# Changing a nanobody against an IclR family regulator

The target was an IclR family transcriptional regulator from Marmoricola endophyticus.

Target sequence: MDRAMVLLAAVAESSATDATAQILGERTGINRATVWRILTTLEAHDMVTRDARSGQWSIGAGAVRVARAAGLDALARSARQVLSRLSLQTGETAGFAALQGSTLTYLGEVVPPDSTIASWLGHPAPLHATSTGKAYLAMLPDEEVPALVGSDPVRFNDATVTDLSALRDELGRVRERGFAECRGEYDAAVWGVASPLLDNAGRPVAVLSVWGPVGRVSPARFEALGALTQDAARSLSWR

Starting nanobody: EVQLVESGGGVVQPGGSLRLSCVASRITSNFFYVAWYRQTPGNQRDWLATINFNGFANYADSVKGRFTVSRDNAKNTVYLQMNSLRPEDTALYYCRDGGPHYWGQGTLVTVSS

Structure prediction before any mutation:
Amino acid sequence: MDRAMVLLAAVAESSATDATAQILGERTGINRATVWRILTTLEAHDMVTRDARSGQWSIGAGAVRVARAAGLDALARSARQVLSRLSLQTGETAGFAALQGSTLTYLGEVVPPDSTIASWLGHPAPLHATSTGKAYLAMLPDEEVPALVGSDPVRFNDATVTDLSALRDELGRVRERGFAECRGEYDAAVWGVASPLLDNAGRPVAVLSVWGPVGRVSPARFEALGALTQDAARSLSWR
Amino acid sequence: EVQLVESGGGVVQPGGSLRLSCVASRITSNFFYVAWYRQTPGNQRDWLATINFNGFANYADSVKGRFTVSRDNAKNTVYLQMNSLRPEDTALYYCRDGGPHYWGQGTLVTVSS
């Protein structure tokens, strides 16, 4: 246990050129055979990953999920007032989501009175089929997108965009507009818009969304709703 | 990494029924959405149905009313109940979750007299 934690910390502190099992062993005082066994165990749990070409170890998606869970709860709490305002202004559901592994998860939600749309709180949204997911993907380098959605994304209904080229074109439009739209790609009855919350490096850390029934949330409202989600995201970003 | 394994295929006469299973080795956020597809030789995979964690499902028109997808979250299993089977339902059947996984081996369904 203790040696595994020491090695994990050593990987986290390493640069791209000093994270081989040999160097990690020298740095930690743990013999190479033990380093290899522990790193392989940590890899099996997604805590670290190895580049097969260079033999370098780096922090894996599992460790990122642990770190984000500790910070994501605090961010969701601070977003609550913003979500309440957004829902009041729009008359629709407002949501806050962050990526855990390859799936965005709704961590905050404010639902207007008399809503008949089911709660998304604690539920993942597919990255390619929601305004939430597309807002997130649009802010990533293009080369990162296929690893998150796969070469053959899951279809939810006839409106789902599963062609990666078509998705990339849509993400280009999201970057141009500053917000993402969803026209029933996941649930034909639910349309919405979303804007990303970015860190100082310009990477998406969360998404602010508004969604509602297709009869109320239509293309005529998208520009106004998009601007409101953008404003909401900016109010959290530069605190 | 999650592995999805399809099972329950076999040979059945026209008008018969089969229930396919899609079993995950562990629960992940990606297993919240599971889709069924089928493929005949020389053709692209056809989408059949998708179910979310809450049991809400959508179906392709070609199978609506004949196929039902359901899930048992305690067993990490999604089922495809196929009724009123026709010869054109003969195919390899695959399941997928929401992640960037490759296709499995599938399970063969043959509908013949």

All structures and outcomes here were computed, not measured in the laboratory.

## The CDR1 and CDR3 loops

The first variant combined S29R, A35V and P100T in the binder (numbered sequentially along each chain) and was predicted to weaken binding. The original residues had only grazed the target: S29 near T103 and P124, A35 near V154 and R155, and P100 along A147 to G150. The variant could not be placed reliably, leaving the cause unclear, and the starting design remained the incumbent.

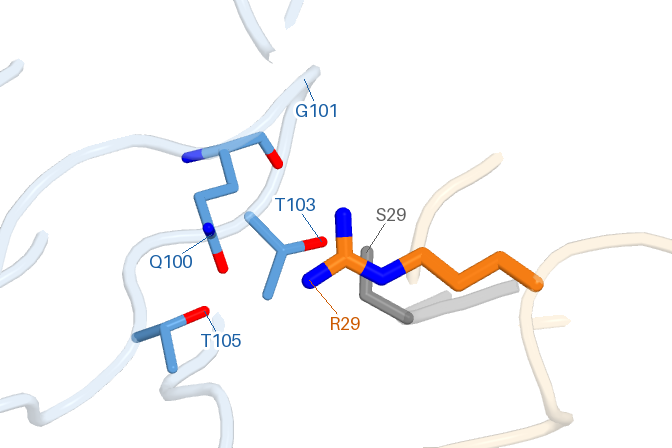
Binder S29R on the earlier pose near target Q100, G101, T103 and T105, with the old side chain gray, the new one orange and target residues blue. Throughout, dashed lines are the polar contacts of just the one model drawn; the discussion ignores those that don't recur across predictions.

Together, R26Q, F32L and R96F were predicted to destabilize the complex severely. Binder R26 had no persistent contact, but F32 had rested against target H123 and P124, and R96 had hydrogen-bonded to the backbone of target D152. A phenylalanine side chain cannot make that bond, which may have contributed, though no dependable pose emerged to show it.

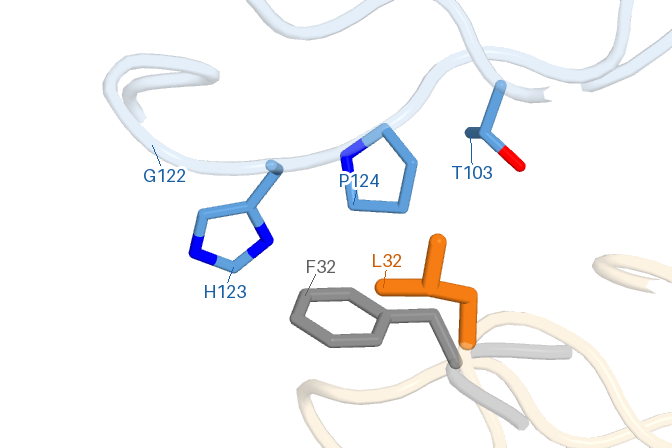
Binder F32L on the earlier pose, beside target G122, H123 and P124.

G99T alone was predicted to strengthen binding greatly, and this variant became the incumbent. Neither residue at this CDR3 position touched the target consistently, so the contacts did not explain the gain. Threonine restricts the backbone more than glycine does and may have steadied the loop.

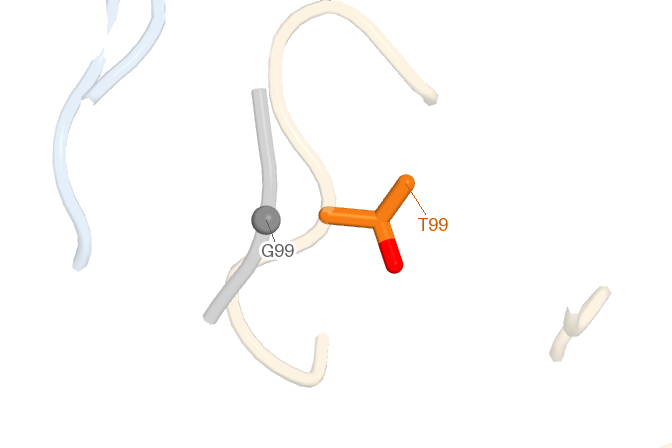
Binder G99T, with no target residue close enough to draw.

## Around target F156 and Y186

N52L left predicted binding essentially unchanged and was not kept. In the incumbent, this CDR2 asparagine only brushed target Y186, whereas leucine lay against target F156. A nonpolar side chain suits an aromatic neighbour, but this contact brought no evident benefit.

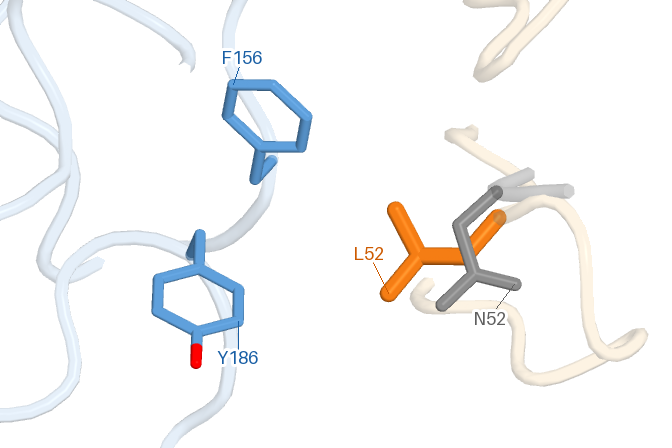
Binder N52L beside target F156 and Y186.

When N52L came with N30R and F31L, the set was predicted to stabilize the complex substantially, and all three entered the incumbent. Binder L52 now reached target Y186 and D187 as well as F156. CDR1 positions 30 and 31 had no lasting contact before or after. They may have helped the leucine settle indirectly, but no single change could be credited.

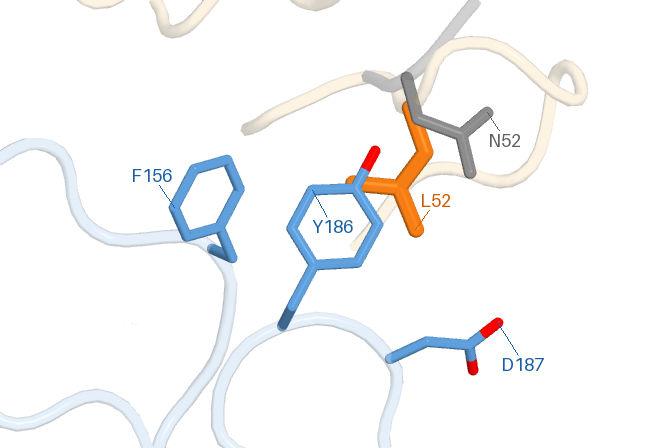
Binder N52L among target F156, Y186 and D187.

Y33M was predicted to weaken binding sharply. The CDR1 tyrosine had spanned target P126, V154 and F156, and methionine kept the latter two but lost P126. Aromatic rings stack well against proline, so the flexible replacement probably covered this patch less well in this pose.

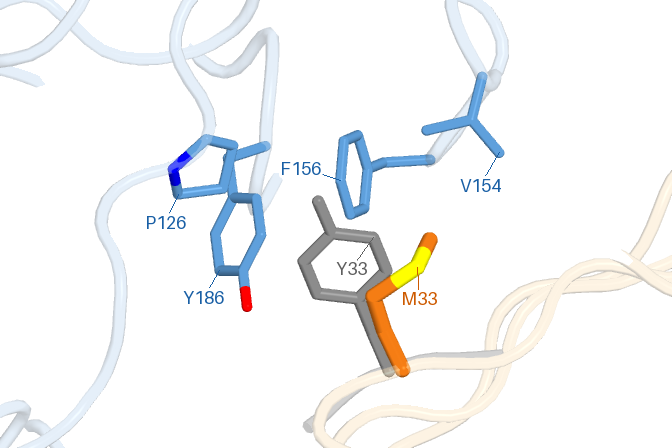
Binder Y33M near target P126, V154, F156 and Y186.

## The interface centre and its margins

H101G made little difference to predicted binding, and the incumbent stood. The CDR3 histidine had leaned on target G150, which glycine merely skimmed. That contact seemed to contribute little in this design.

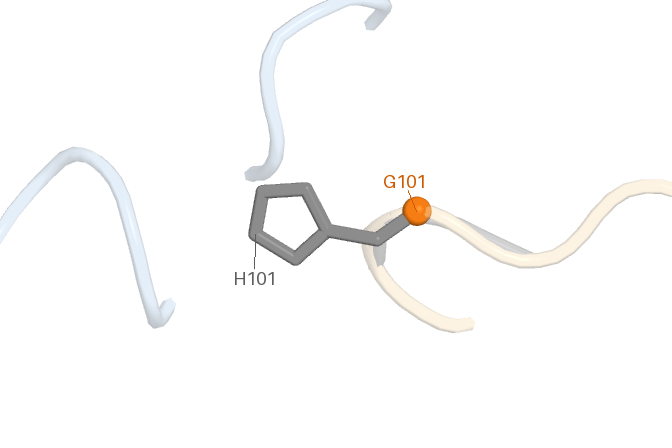
Binder H101G, with the old binder overlaid on the new pose and no target residue near enough to draw.

A variant carrying Y33L, L52E and N58G was predicted to destabilize the complex greatly. All three original residues had met target F156, with binder N58 hydrogen-bonding to its backbone and also touching target N157. No trustworthy pose was found. Losing a ring, placing a negative charge near target D187 and removing a hydrogen-bonding side chain were all plausible costs.

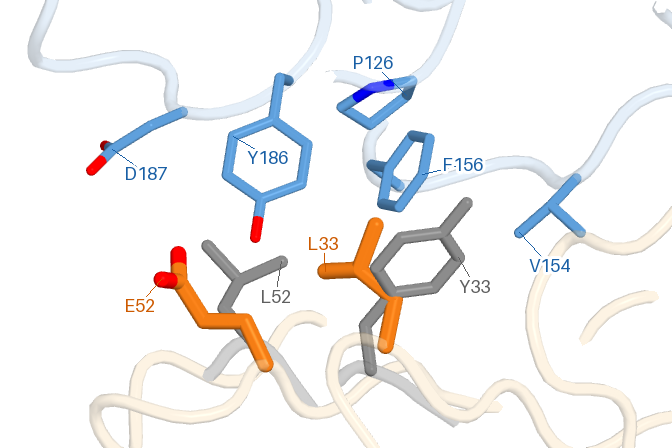
Binder Y33L and L52E on the earlier pose, near target P126, V154, F156, Y186 and D187.

With T28G, the predicted stability of the complex stayed about level, and the change was not carried forward. Neither residue engaged the target steadily, consistent with this CDR1 position lying outside the contact surface.

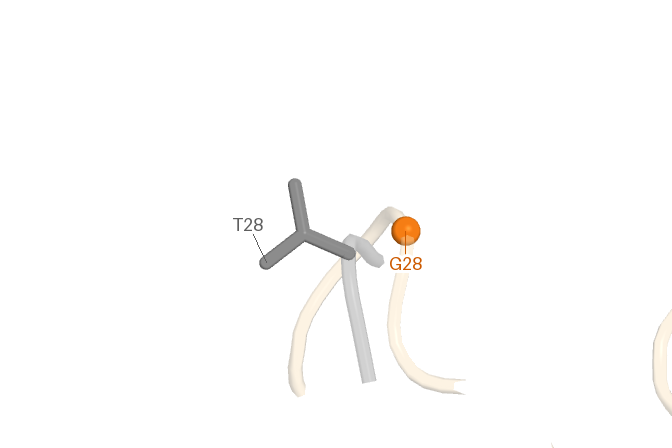
Binder T28G, with no target residue within drawing range.

## CDR3 and target L148 to V154

R30Q, P100M and H101F were jointly predicted to weaken binding considerably. Binder position 30 still lacked a steady contact, and F101 met target G150 as histidine had, but M100 lost the proline's contact with target L148. Binder Y33 left target V154 and gained a hydrogen bond to the backbone of target P124, a residue that binder Y33 and T99 now both lay against. These new contacts apparently did not offset the combined cost.

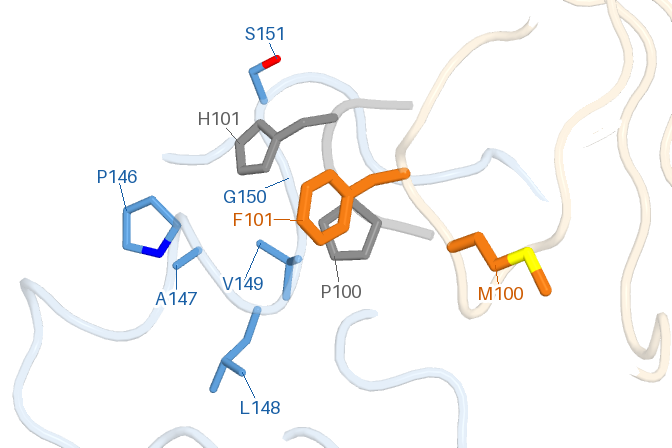
Binder H101F and P100M along target P146 to S151.

On its own, R96L was predicted to destabilize the complex. Leucine preserved the contact with target V154 but could not replace arginine's hydrogen bond to the backbone of target D152. The pose shifted: binder H101 bonded to that backbone instead and F56 reached target D187, while binder L52 lost target Y186 and D187, and binder N58 lost target N157. Arginine may therefore have helped orient the whole nanobody.

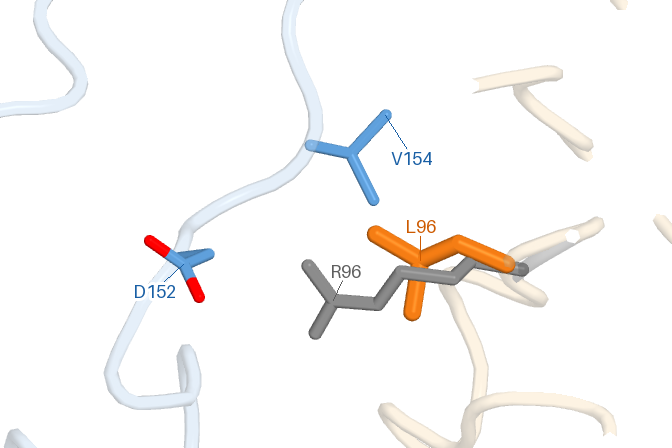
Binder R96L near target D152 and V154, with the old binder overlaid on the new pose.

H101Q was predicted neither to strengthen nor to weaken binding appreciably, so histidine stayed. Glutamine also rested on target G150, suggesting that this contact did not require a ring.

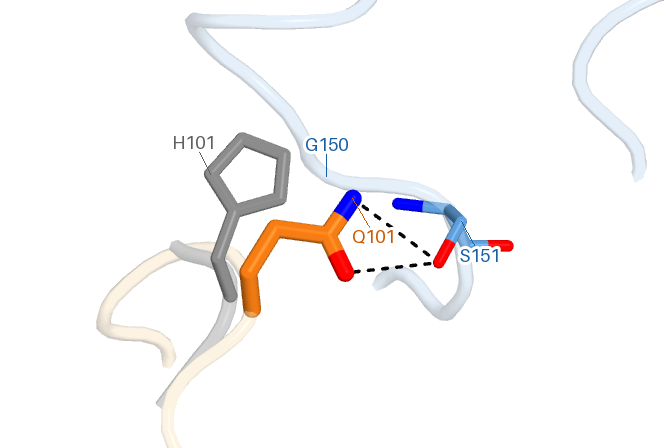
Binder H101Q near target G150 and S151, with the old binder overlaid on the new pose.

The single change D97A was predicted to weaken binding greatly. Aspartate had made only glancing contact with target V154, and alanine made no consistent contact. Binder H101 lost target G150, while binder F32 gained target Y186. These small differences hardly explained the outcome, though the aspartate may have supported the shape of CDR3.

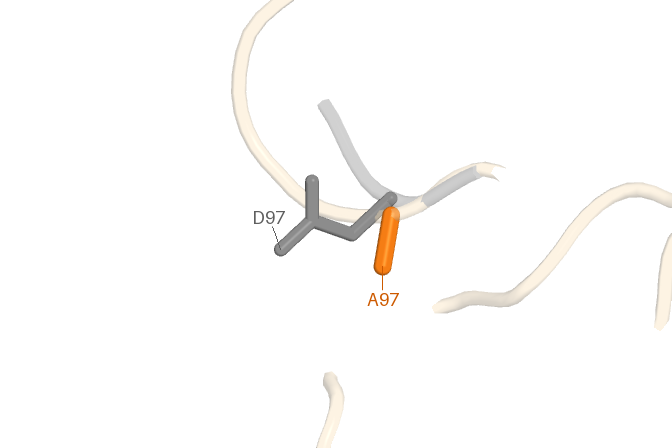
Binder D97A, with the old binder overlaid on the new pose and no target residue close enough to show.

## CDR2 and the neighbouring loops

Combining T50L, L52P and N54H was predicted to destabilize the complex markedly. Binder T50 had hydrogen-bonded to the backbone of target R155 and, like L52, touched target F156, while binder N54 only brushed target A118 and D187. Leucine lacks threonine's hydroxyl, and proline could have distorted CDR2, but without a reliable pose these remained inferences.

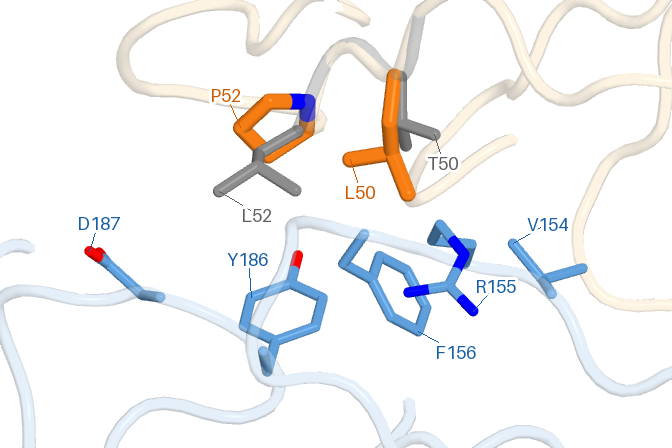
Binder T50L and L52P on the earlier pose, near target V154, R155, F156, Y186 and D187.

Y33M returned alongside N54S and P100G, and this variant was predicted to strengthen binding, becoming the incumbent. In a shifted pose, binder M33 nestled among target W120, P124, P126, F156 and Y186. Binder S54 grazed target A118, and G100 gave up target L148 for a light touch on V154. Binder F53 gained contact with target S119 and a hydrogen bond from its own backbone to target Y186, while binder T99 reached target P124.

Since Y33M alone had fared badly, one or both companion changes probably allowed a pose that suited methionine. The worth of a side chain depended on its surroundings.

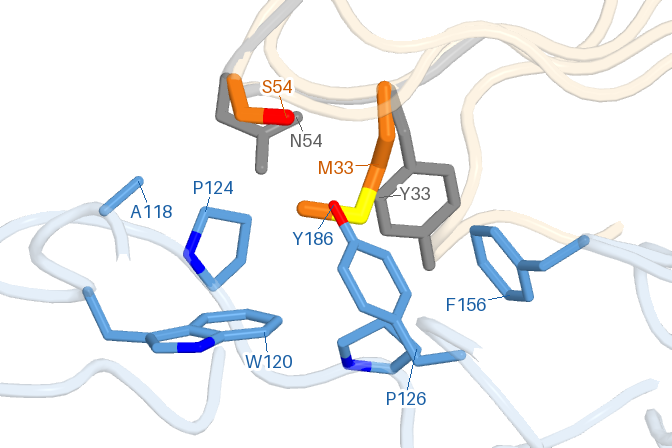
Binder Y33M and N54S near target A118, W120, P124, P126, F156 and Y186, with the old binder overlaid on the new pose.

T28N, A57T and H101G together were predicted to weaken binding severely. Binder positions 28 and 57 had no stable contact before or after. H101 had lain against target V149 and G150, whereas glycine only skimmed target V154. Binder F53 also lost target S119, and binder T99 lost target P126. H101G had been neutral earlier, so either histidine mattered more in the new pose or the other changes did indirect harm.

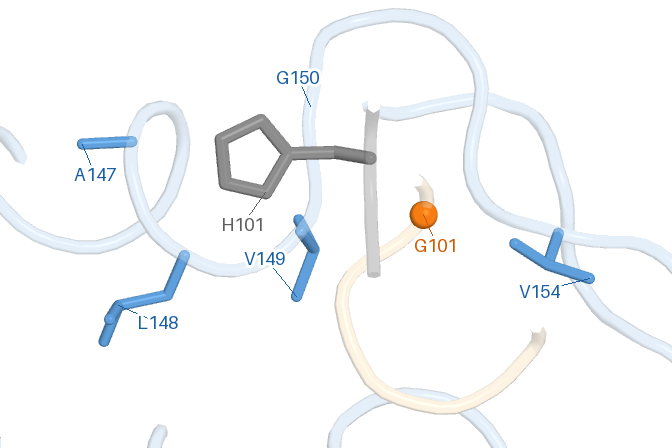
Binder H101G near target A147 to G150 and V154.

The set L52A, N58F and R96S was predicted to destabilize the complex greatly, leaving the incumbent in place. Its pose was too uncertain to interpret. Alanine offered less surface to target F156, Y186 and D187, phenylalanine lacked the amide that bonded to the target F156 backbone, and serine was probably too short to reach target D152. Their separate costs could not be distinguished.

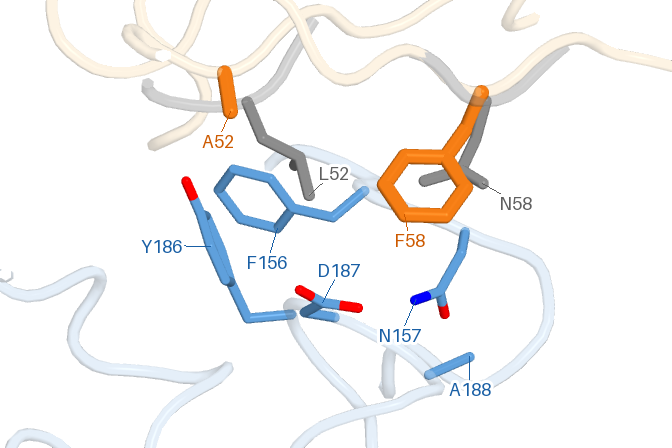
Binder N58F and L52A on the earlier pose, near target F156, N157, Y186 and D187.

## The whole interface

The best design overall carried N30R, F31L, Y33M, N52L, N54S, G99T and P100G. Its interface was modelled with confidence, and it was predicted to bind far more strongly than the starting nanobody.

Final nanobody: EVQLVESGGGVVQPGGSLRLSCVASRITSRLFMVAWYRQTPGNQRDWLATILFSGFANYADSVKGRFTVSRDNAKNTVYLQMNSLRPEDTALYYCRDGTGHYWGQGTLVTVSS

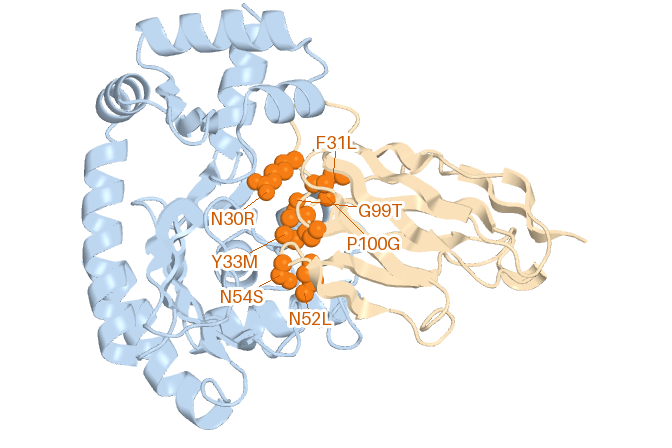
The final complex, with the target pale blue, the binder pale orange and side chains that differ from the start as orange spheres.

The predictions favored a binder that offered hydrogen bonds to the target's loop backbone: R96 to target D152, Y37, W47 and T50 to target R155, and N58 to target F156. Of these binder residues, only R96 was changed in isolation. They also favored nonpolar or aromatic side chains at binder positions 32, 33, 52 and 53, covering the rings of target W120, H123, P124, P126, F156 and Y186. Methionine at 33 was preferred to tyrosine only alongside S54 and G100.

In CDR3, the predictions favored threonine over glycine at 99 and aspartate over alanine at 97, probably through loop shape, while 101 tolerated the single changes tried. They argued against replacing R96 with a nonpolar residue, and against combinations that removed the hydrogen-bonding side chain at binder position 50 or 58 while making 52 small, acidic or proline.